# Shaping a helical minibinder against an Erysipelotrichaceae protein

A lone phenylalanine was the only aromatic residue in this site, sitting on a helix beside a threonine-rich strand and several charged side chains. The target was a protein annotated as molybdopterin, from an Erysipelotrichaceae bacterium, and the binder was a 78-residue minibinder.

Target sequence: MNKQVICIVCPKGCKVTVSKQDGVYTTTGNACIRGNVYGIQEATEPKRVLTTTVKINGASIPRCPVVSSAPILKDDLFKVISLLEAVELTAPVHINQVICANVLGSGIDMIAAKTMEKKHDL

Starting binder: SFDKYQRYALLFIIELMEFKNSGKSSDKALQKVASMIQFFEKRAKENDDAQIFVYQIKKHLDWFGKDNGFDFLKFLEQ

In silico complex, binder last:
């Protein structure tokens, strides 16, 4: 198994090749131990900030943008999106409002990325 | 990066839905969405991060279409 990742720990941006042989991970292309550690983690347990929408009633558009409070395990992204399909909000919603707390027991929240006003509000 | 492209595409789709709700939709706006999806589908062949992004865009278009009686996914397959 070989996987290439770009290390983001420092401005060098090393192209790190991560290999697994007999249960042992090794790296090449990294200039330092931090690139070795980052490369192995990115190859084995990548994480991503999730941005998506949830259904909202009473706003000018029917979807409210939401973002994760921290990077979520990449393997969990589809599961979190599926959980959010059941969420319905009612305007108003305020930026940074917690929409879904502690998704999948991760300690990570989905929060509103934009304030959503009531439509026809004066 | 992944989160930047995801955010831009979702915001673009939300803005298109806003435009359509105002009654000012056009084939050019729908073709821009199609071009964006094709751009990211091409990248998905080389980058599995783009796959979740394409999935989310198509899912959001499906939801918007059901709410407004328009099949965006069928339109995009043309």
């Amino acid at each position: 198994m070989n996987k290439q990742v770009i290390c983001i720990v420092c401005p060098k941006g090393c192209k790190v090749t991560v290999s697994k042989q007999d249960g042992v991970y090794t790296t090449t292309g990294n200039a330092c131990i931090r690139g070795n550690v980052y490369g192995i983690q990115e190859a084995t347990e990548p994480k991503r900030v999730l941005t998506t929408t949830v259904k909202i009633n009473g706003a000018s558009i029917p979807r409210c943008p939401v973002v994760s409070s921290a990077p979520i395990l990449k393997d969990d992204l589809f599961k979190v999106i599926s959980l959010l399909e059941a969420v319905e909000l009612t305007a108003p919603v305020h930026i940074n409002q917690v929409i879904c707390a502690n998704v999948l027991g991760s300690g990570i929240d989905m929060i509103a990325a934009k304030t959503m006003e009531k439509k026809h509000d004066l | 990066s992944f989160d930047k492209y995801q955010r831009y595409a979702l915001l673009f789709i939300i803005e298109l839905m806003e435009f359509k709700n105002s009654g000012k939709s056009s084939d050019k706006a729908l073709q821009k969405v199609a071009s964006m999806i094709q751009f990211f589908e091409k990248r998905a062949k080389e980058n599995d991060d783009a796959q979740i992004f394409v999935y989310q865009i198509k899912k959001h278009l499906d939801w918007f279409g059901k709410d407004n009686g328009f099949d965006f996914l069928k339109f995009l397959e043309q």

All structures and binding outcomes here were predicted by computer, and none was measured. The binder's first helix lay against target R48, T51 and P65, while its third covered that phenylalanine, F78, and reached target T53 and E85. Each step made swaps in the best binder so far, called the reference.

Step 1. F2Y changed a first-helix ring that rested on target R48, and K66R changed a third-helix lysine with no lasting target contact. The pair was predicted to be beneficial and became the reference. Y2 stayed against R48 and added a hydrogen bond to the backbone of target V49. R66 found no partner, so the new hydroxyl was the likelier explanation, though it was not tested alone.

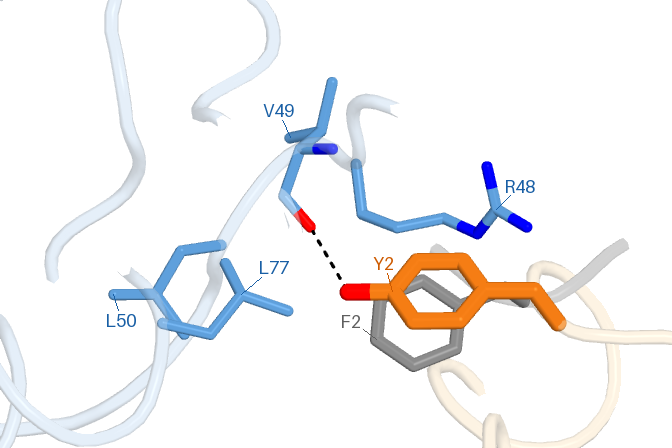
F2Y near target R48, V49 and L77, with the old side chain gray, the new one orange and target residues blue. Throughout, dashed lines are the polar contacts of just the one model drawn; some don't hold up in repeat predictions, and the text doesn't count them.

Step 2. L10V, N21G, Y55K and Q56I came together. L10 had touched target T51, N21 had bonded to the target's S60 backbone, and Y55 had covered target F78 and I81. Q56 had hydrogen-bonded to target T51 and T52 and touched I81. The set was predicted to be neutral, and the reference stood. V10 met both threonines, G21 lost contact, K55 kept F78, and I56 lay on F78 and I81. New nonpolar contact may have offset the lost hydrogen bonds.

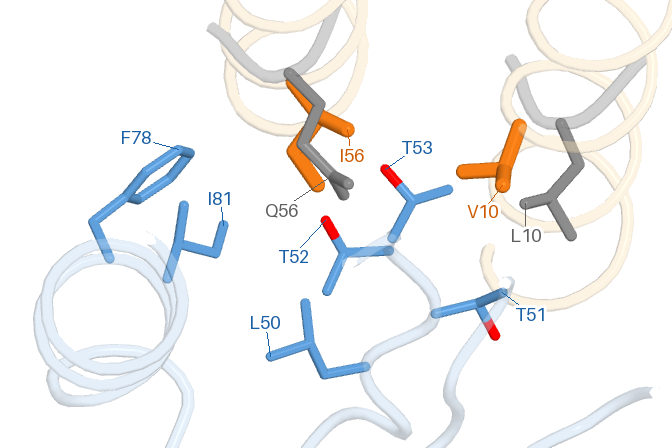
Q56I and L10V among target T51, T52, F78 and I81.

Step 3. Y2R and Q6E replaced the hydrogen-bond partners of target V49 and T51, while Y55M and W63F replaced rings lying on target F78, I81 and R63. This combination was computed to be strongly unfavorable and was dropped. The binder could not be placed reliably, so the cause remained open, although disturbing both helices at once may have removed too much support.

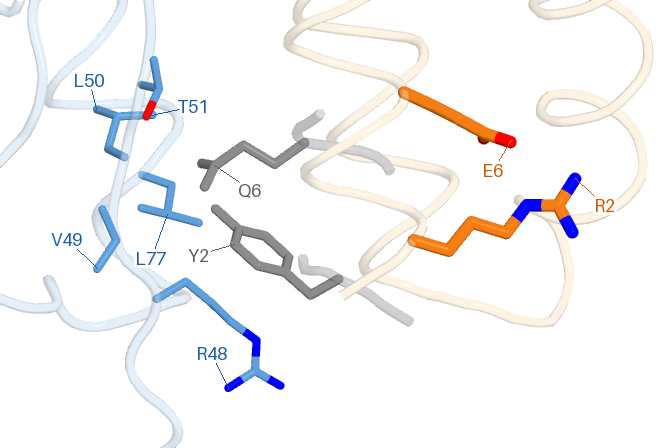
Y2R and Q6E, overlaid on the reference's pose, near target R48, V49 and T51.

Step 4. Y2R was combined with I52L, H60T and W63D. Y2 had held target R48 and V49, I52 had nestled among target L77, F78 and I81, H60 had bonded to target T53, and W63 had leaned on target R63. These swaps were expected to reduce affinity greatly and were discarded. No dependable arrangement of the complex emerged, and no single swap could be blamed.

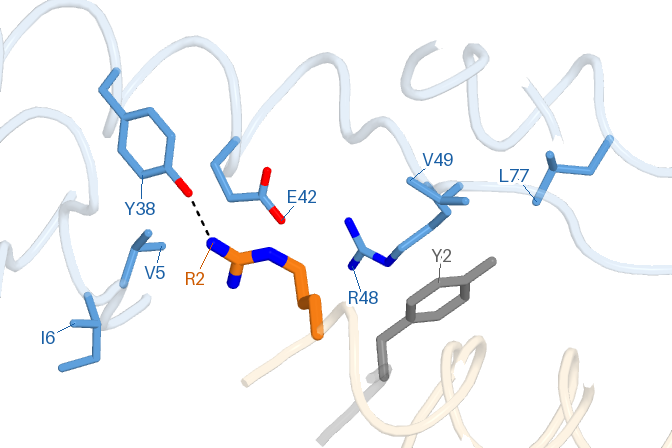
Y2R with target Y38, E42, R48 and V49.

Step 5. A9L and K20V altered first-helix residues without regular target partners, while L10V and Y55K altered those lying on target T51 and on target F78 and I81. The four were expected to enhance affinity and were carried forward. L9 and V10 only grazed T51, K55 kept F78, and binder Q56 now reached F78 too but lost its bond to target T52. The contacts offered no clear explanation for the gain.

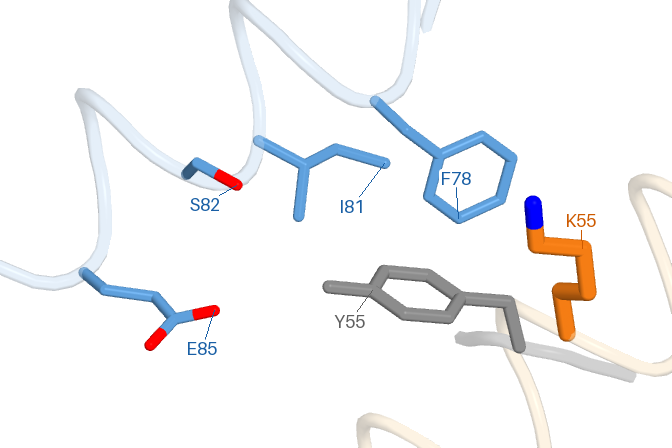
Y55K beside target F78, I81, S82 and E85.

Step 6. Y2F removed the hydroxyl bonded to target V49, and I52R put a positive charge where isoleucine had touched target K74, L77 and F78. The pair was predicted to be highly deleterious and was not kept. F2 retained only target R48, while R52 lost L77 and sat close to the positive R48 and K74. Repulsion and the missing hydrogen bond probably both contributed.

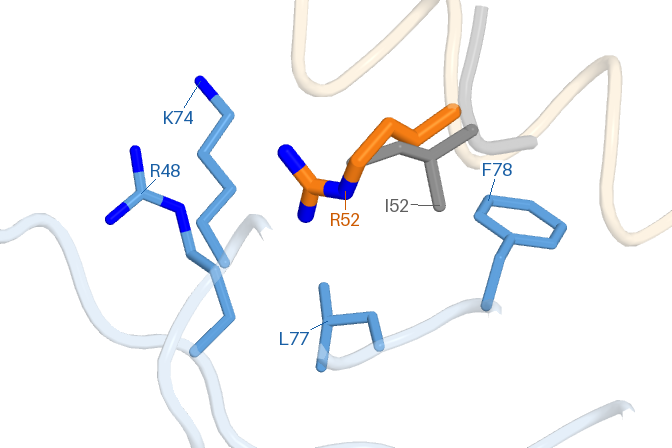
I52R among target R48, K74, L77 and F78.

Step 7. N21G removed a side chain that brushed target S60 and I61, and H60E replaced a third-helix histidine that touched target T52 and bonded to T53. Together they were computed to be strongly favorable, giving a new reference. G21 hardly reached I61, but E60 hydrogen-bonded to both threonines and to the T53 backbone. A carboxylate can accept several such bonds from hydroxyls and backbone amides, which plausibly suited this strand, though the two swaps were not separated.

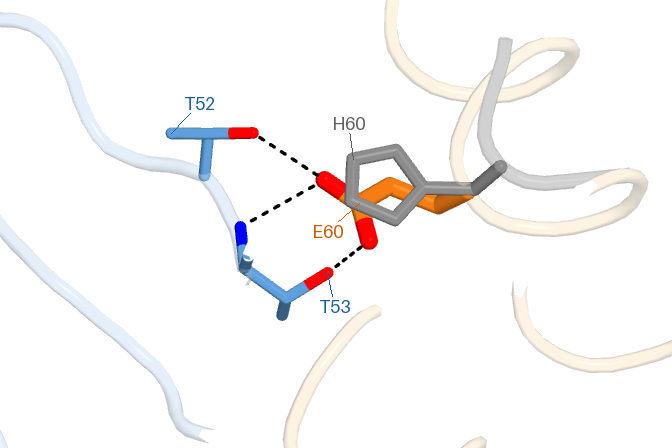
H60E facing target T52 and T53.

Step 8. I14N and S22T changed two first-helix residues that had no persistent contact with the target. They were expected to reduce affinity, so the reference stayed. Neither new residue reached the target, but binder Q6, V10 and Q56 each lost some packing. Asparagine favors helices less than isoleucine and is more polar, so an indirect effect on the binder's fold was possible.

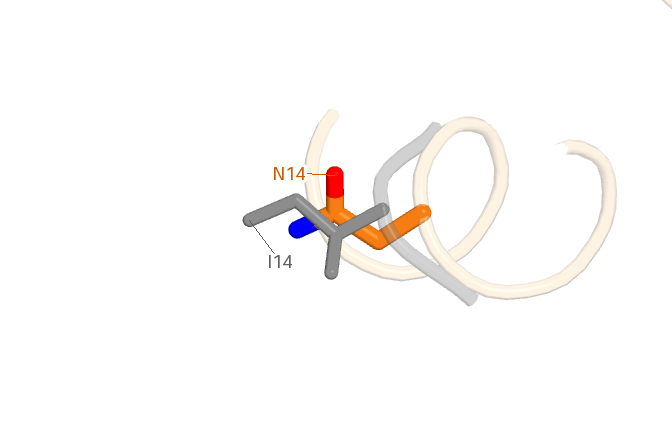
I14N, with no target residue near enough to be drawn.

Step 9. D49Q neutralized an aspartate that formed salt bridges with target R48 and K74, and F64Q removed a ring lying against target T53 and R63. These third-helix swaps were predicted to be severely deleterious and were rejected. The variant had no trustworthy binding position. Glutamine offers neither a negative charge nor a broad nonpolar face, and either loss could have mattered.

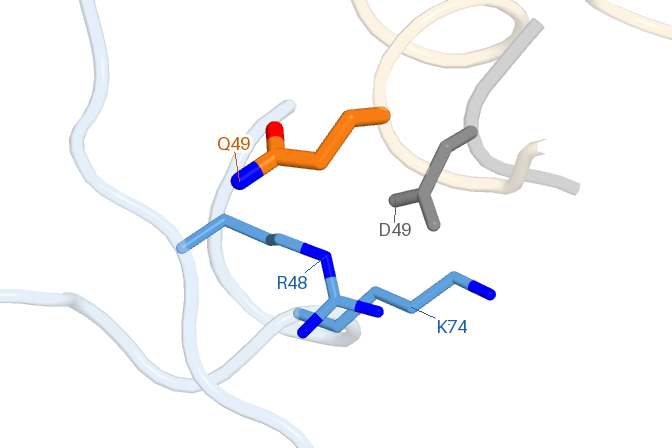
D49Q with target R48 and K74.

Step 10. Q6K and E60R placed positive charges where glutamine had bonded to target T51 and glutamate to target T52 and T53. The result was computed to be very unfavorable and was set aside. How the chains would meet became uncertain. Lysine and arginine side chains donate hydrogen bonds, so they probably could not replace acceptors along this strand.

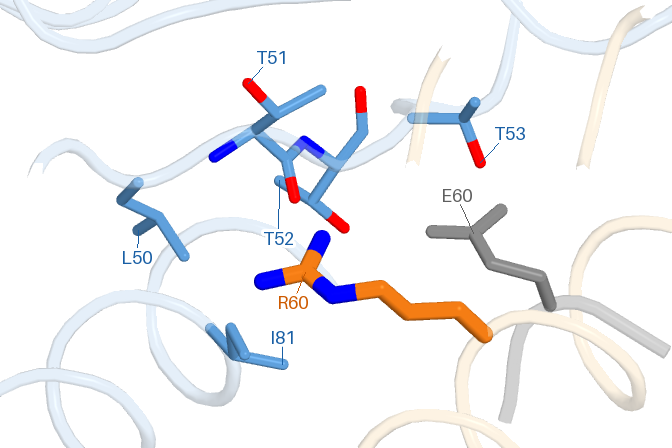
E60R, overlaid on the reference's pose, near target T51, T52, T53 and I81.

Step 11. Y2F, L9F, I52E and K55F changed, respectively, the binder's contacts with target R48 and V49, with T51, with K74, L77 and F78, and with F78 alone. The set was expected to reduce affinity sharply and went no further. F2 lost the V49 bond, F9 lost contact, E52 lost L77, and F55 stayed on F78. Despite the positive charges nearby, E52 formed no salt bridge, hinting that this spot preferred a nonpolar side chain.

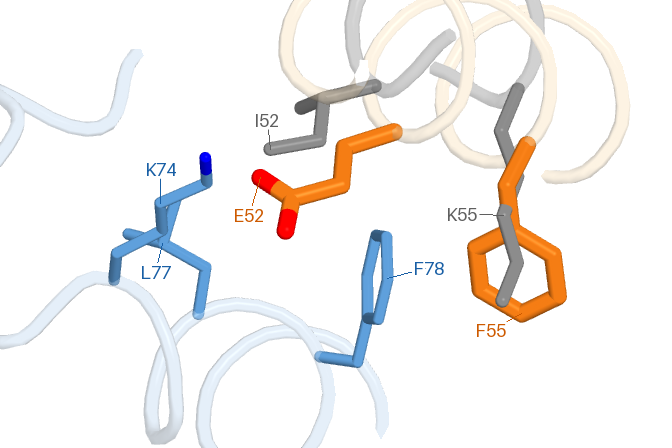
I52E and K55F beside target K74, L77 and F78.

Step 12. Y2F and E60T altered the residues hydrogen-bonded to target V49 and to target T52 and T53. Predicted to be strongly deleterious, they left the reference unchanged. The modelled complex was too uncertain to yield contacts. Phenylalanine lacks tyrosine's hydroxyl and threonine lacks glutamate's reach, so two polar anchors may have gone at once.

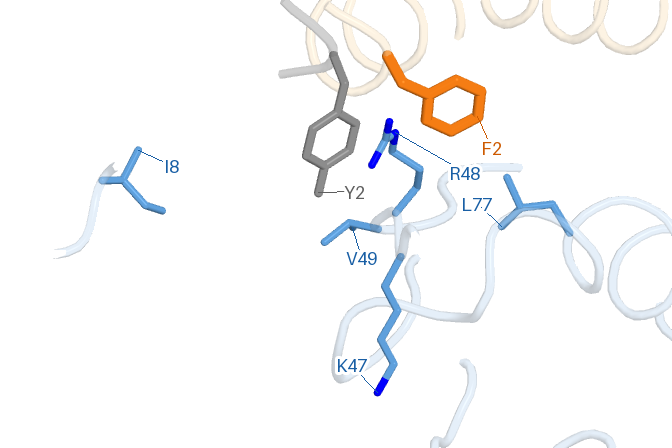
Y2F with target K47, R48, V49 and L77.

Step 13. M17L replaced a first-helix methionine spanning target I61, P65, K114 and M116, and I52T replaced the isoleucine on target K74, L77 and F78. The pair was computed to be markedly unfavorable and was dropped. L17 kept only I61, and T52 of the binder kept only F78. Both shorter side chains seemed to leave nonpolar surface uncovered.

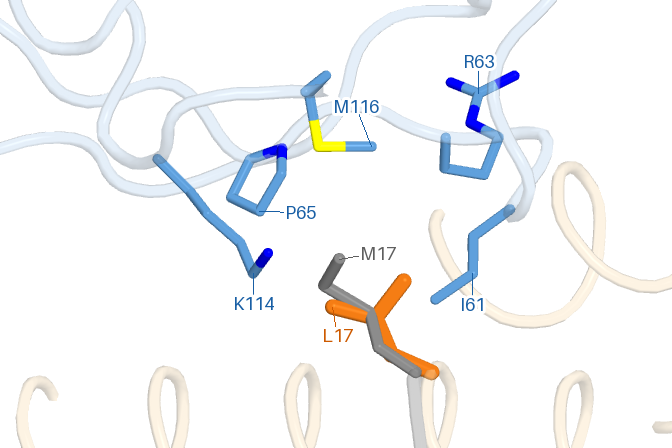
M17L among target I61, P65, K114 and M116.

Step 14. Y2W and W63Y exchanged aromatic rings, the first on target R48 and V49 and the second on target R63, I81 and E85. The exchange was expected to reduce affinity greatly and was not adopted. Yet both residues kept their partners, W2 added target L77, and Y63 hydrogen-bonded to E85. Binder Q6, I13 and Q56 lost some packing, suggesting a shifted fit, but the contacts did not explain so large an effect.

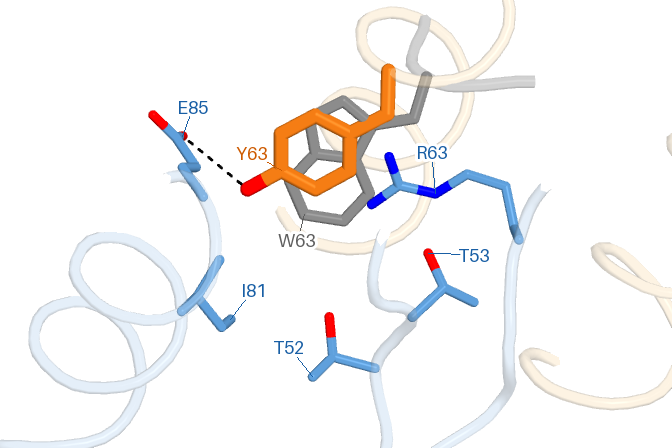
W63Y near target T53, R63, I81 and E85.

Step 15. K55Y restored tyrosine where lysine lay on target F78, and Q56L replaced a glutamine that bonded to the target's T51 backbone and touched F78 and I81. The pair was predicted to be deleterious, and the reference held. Y55 gained I81, while L56 touched target L50 and I81 without the hydrogen bond. That loss may have mattered here, although Q56I had been tolerated among different swaps in step 2.

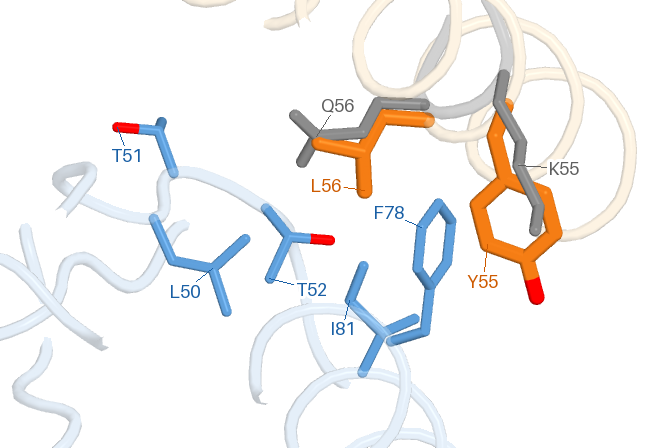
Q56L and K55Y near target L50, T51, F78 and I81.

Step 16. S26V, in a loop, and N68S, in the third helix, changed residues without steady target partners. They came with K55Y, on target F78, and W63D, which removed the ring on target R63, I81 and E85. The set was predicted to be neutral and was not retained. V26 made no contact, S68 skimmed target P62, Y55 added I81, and binder D63 formed a salt bridge with target R63. That bridge may have compensated for the lost ring, although binder K59 and R66 now brought like charges near the same arginine.

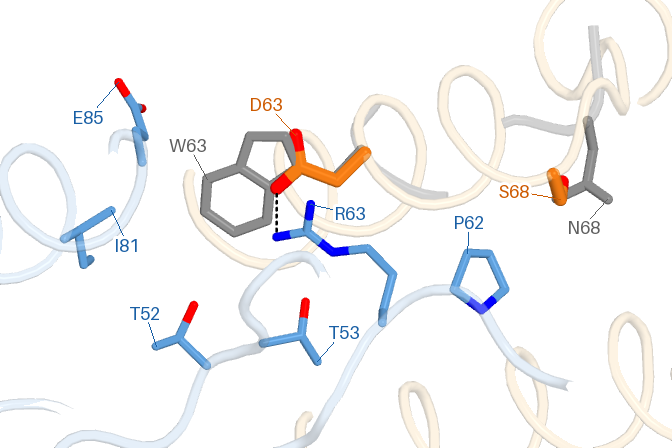
W63D and N68S near target P62, R63, I81 and E85.

The best design was the reference from step 7, carrying F2Y, A9L, L10V, K20V, N21G, Y55K, H60E and K66R. Together these were expected to enhance affinity greatly over the start, and the interface was modelled with confidence.

Final binder: SYDKYQRYLVLFIIELMEFVGSGKSSDKALQKVASMIQFFEKRAKENDDAQIFVKQIKKELDWFGRDNGFDFLKFLEQ

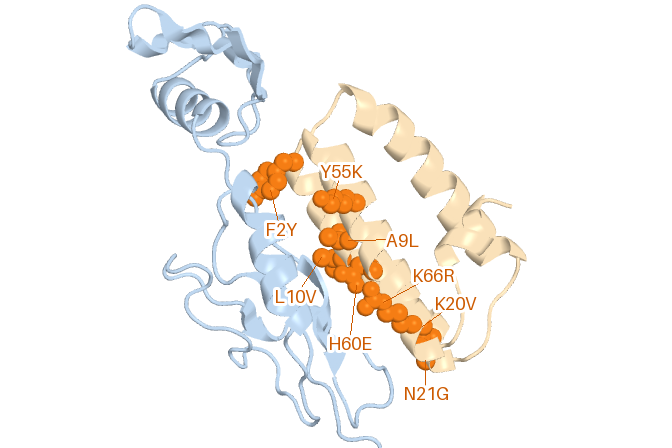
The final complex, with the target pale blue, the binder pale orange and side chains that differ from the start as orange spheres.

The predictions favored a binder that hydrogen-bonded along the target's V49 to T53 stretch, using tyrosine at binder position 2, glutamines at 6 and 56, and glutamate at 60. Around these they favored nonpolar cover, with I52 on target L77 and F78, M17 on target I61, P65 and M116, and F64 on target T53 and R63. Complementary charges completed the interface: binder D49 paired with target R48 and K74, binder K59 with target E85, and binder D67 with target K55. Binder position 55 accepted tyrosine or lysine, and 63 accepted aspartate in one combination.

The predictions disfavored designs with charged or small polar residues at binder position 52, positive residues facing the target's threonines, or replacements for binder Y2, D49 or E60. Because swaps always came in groups, each of these preferences remained an inference.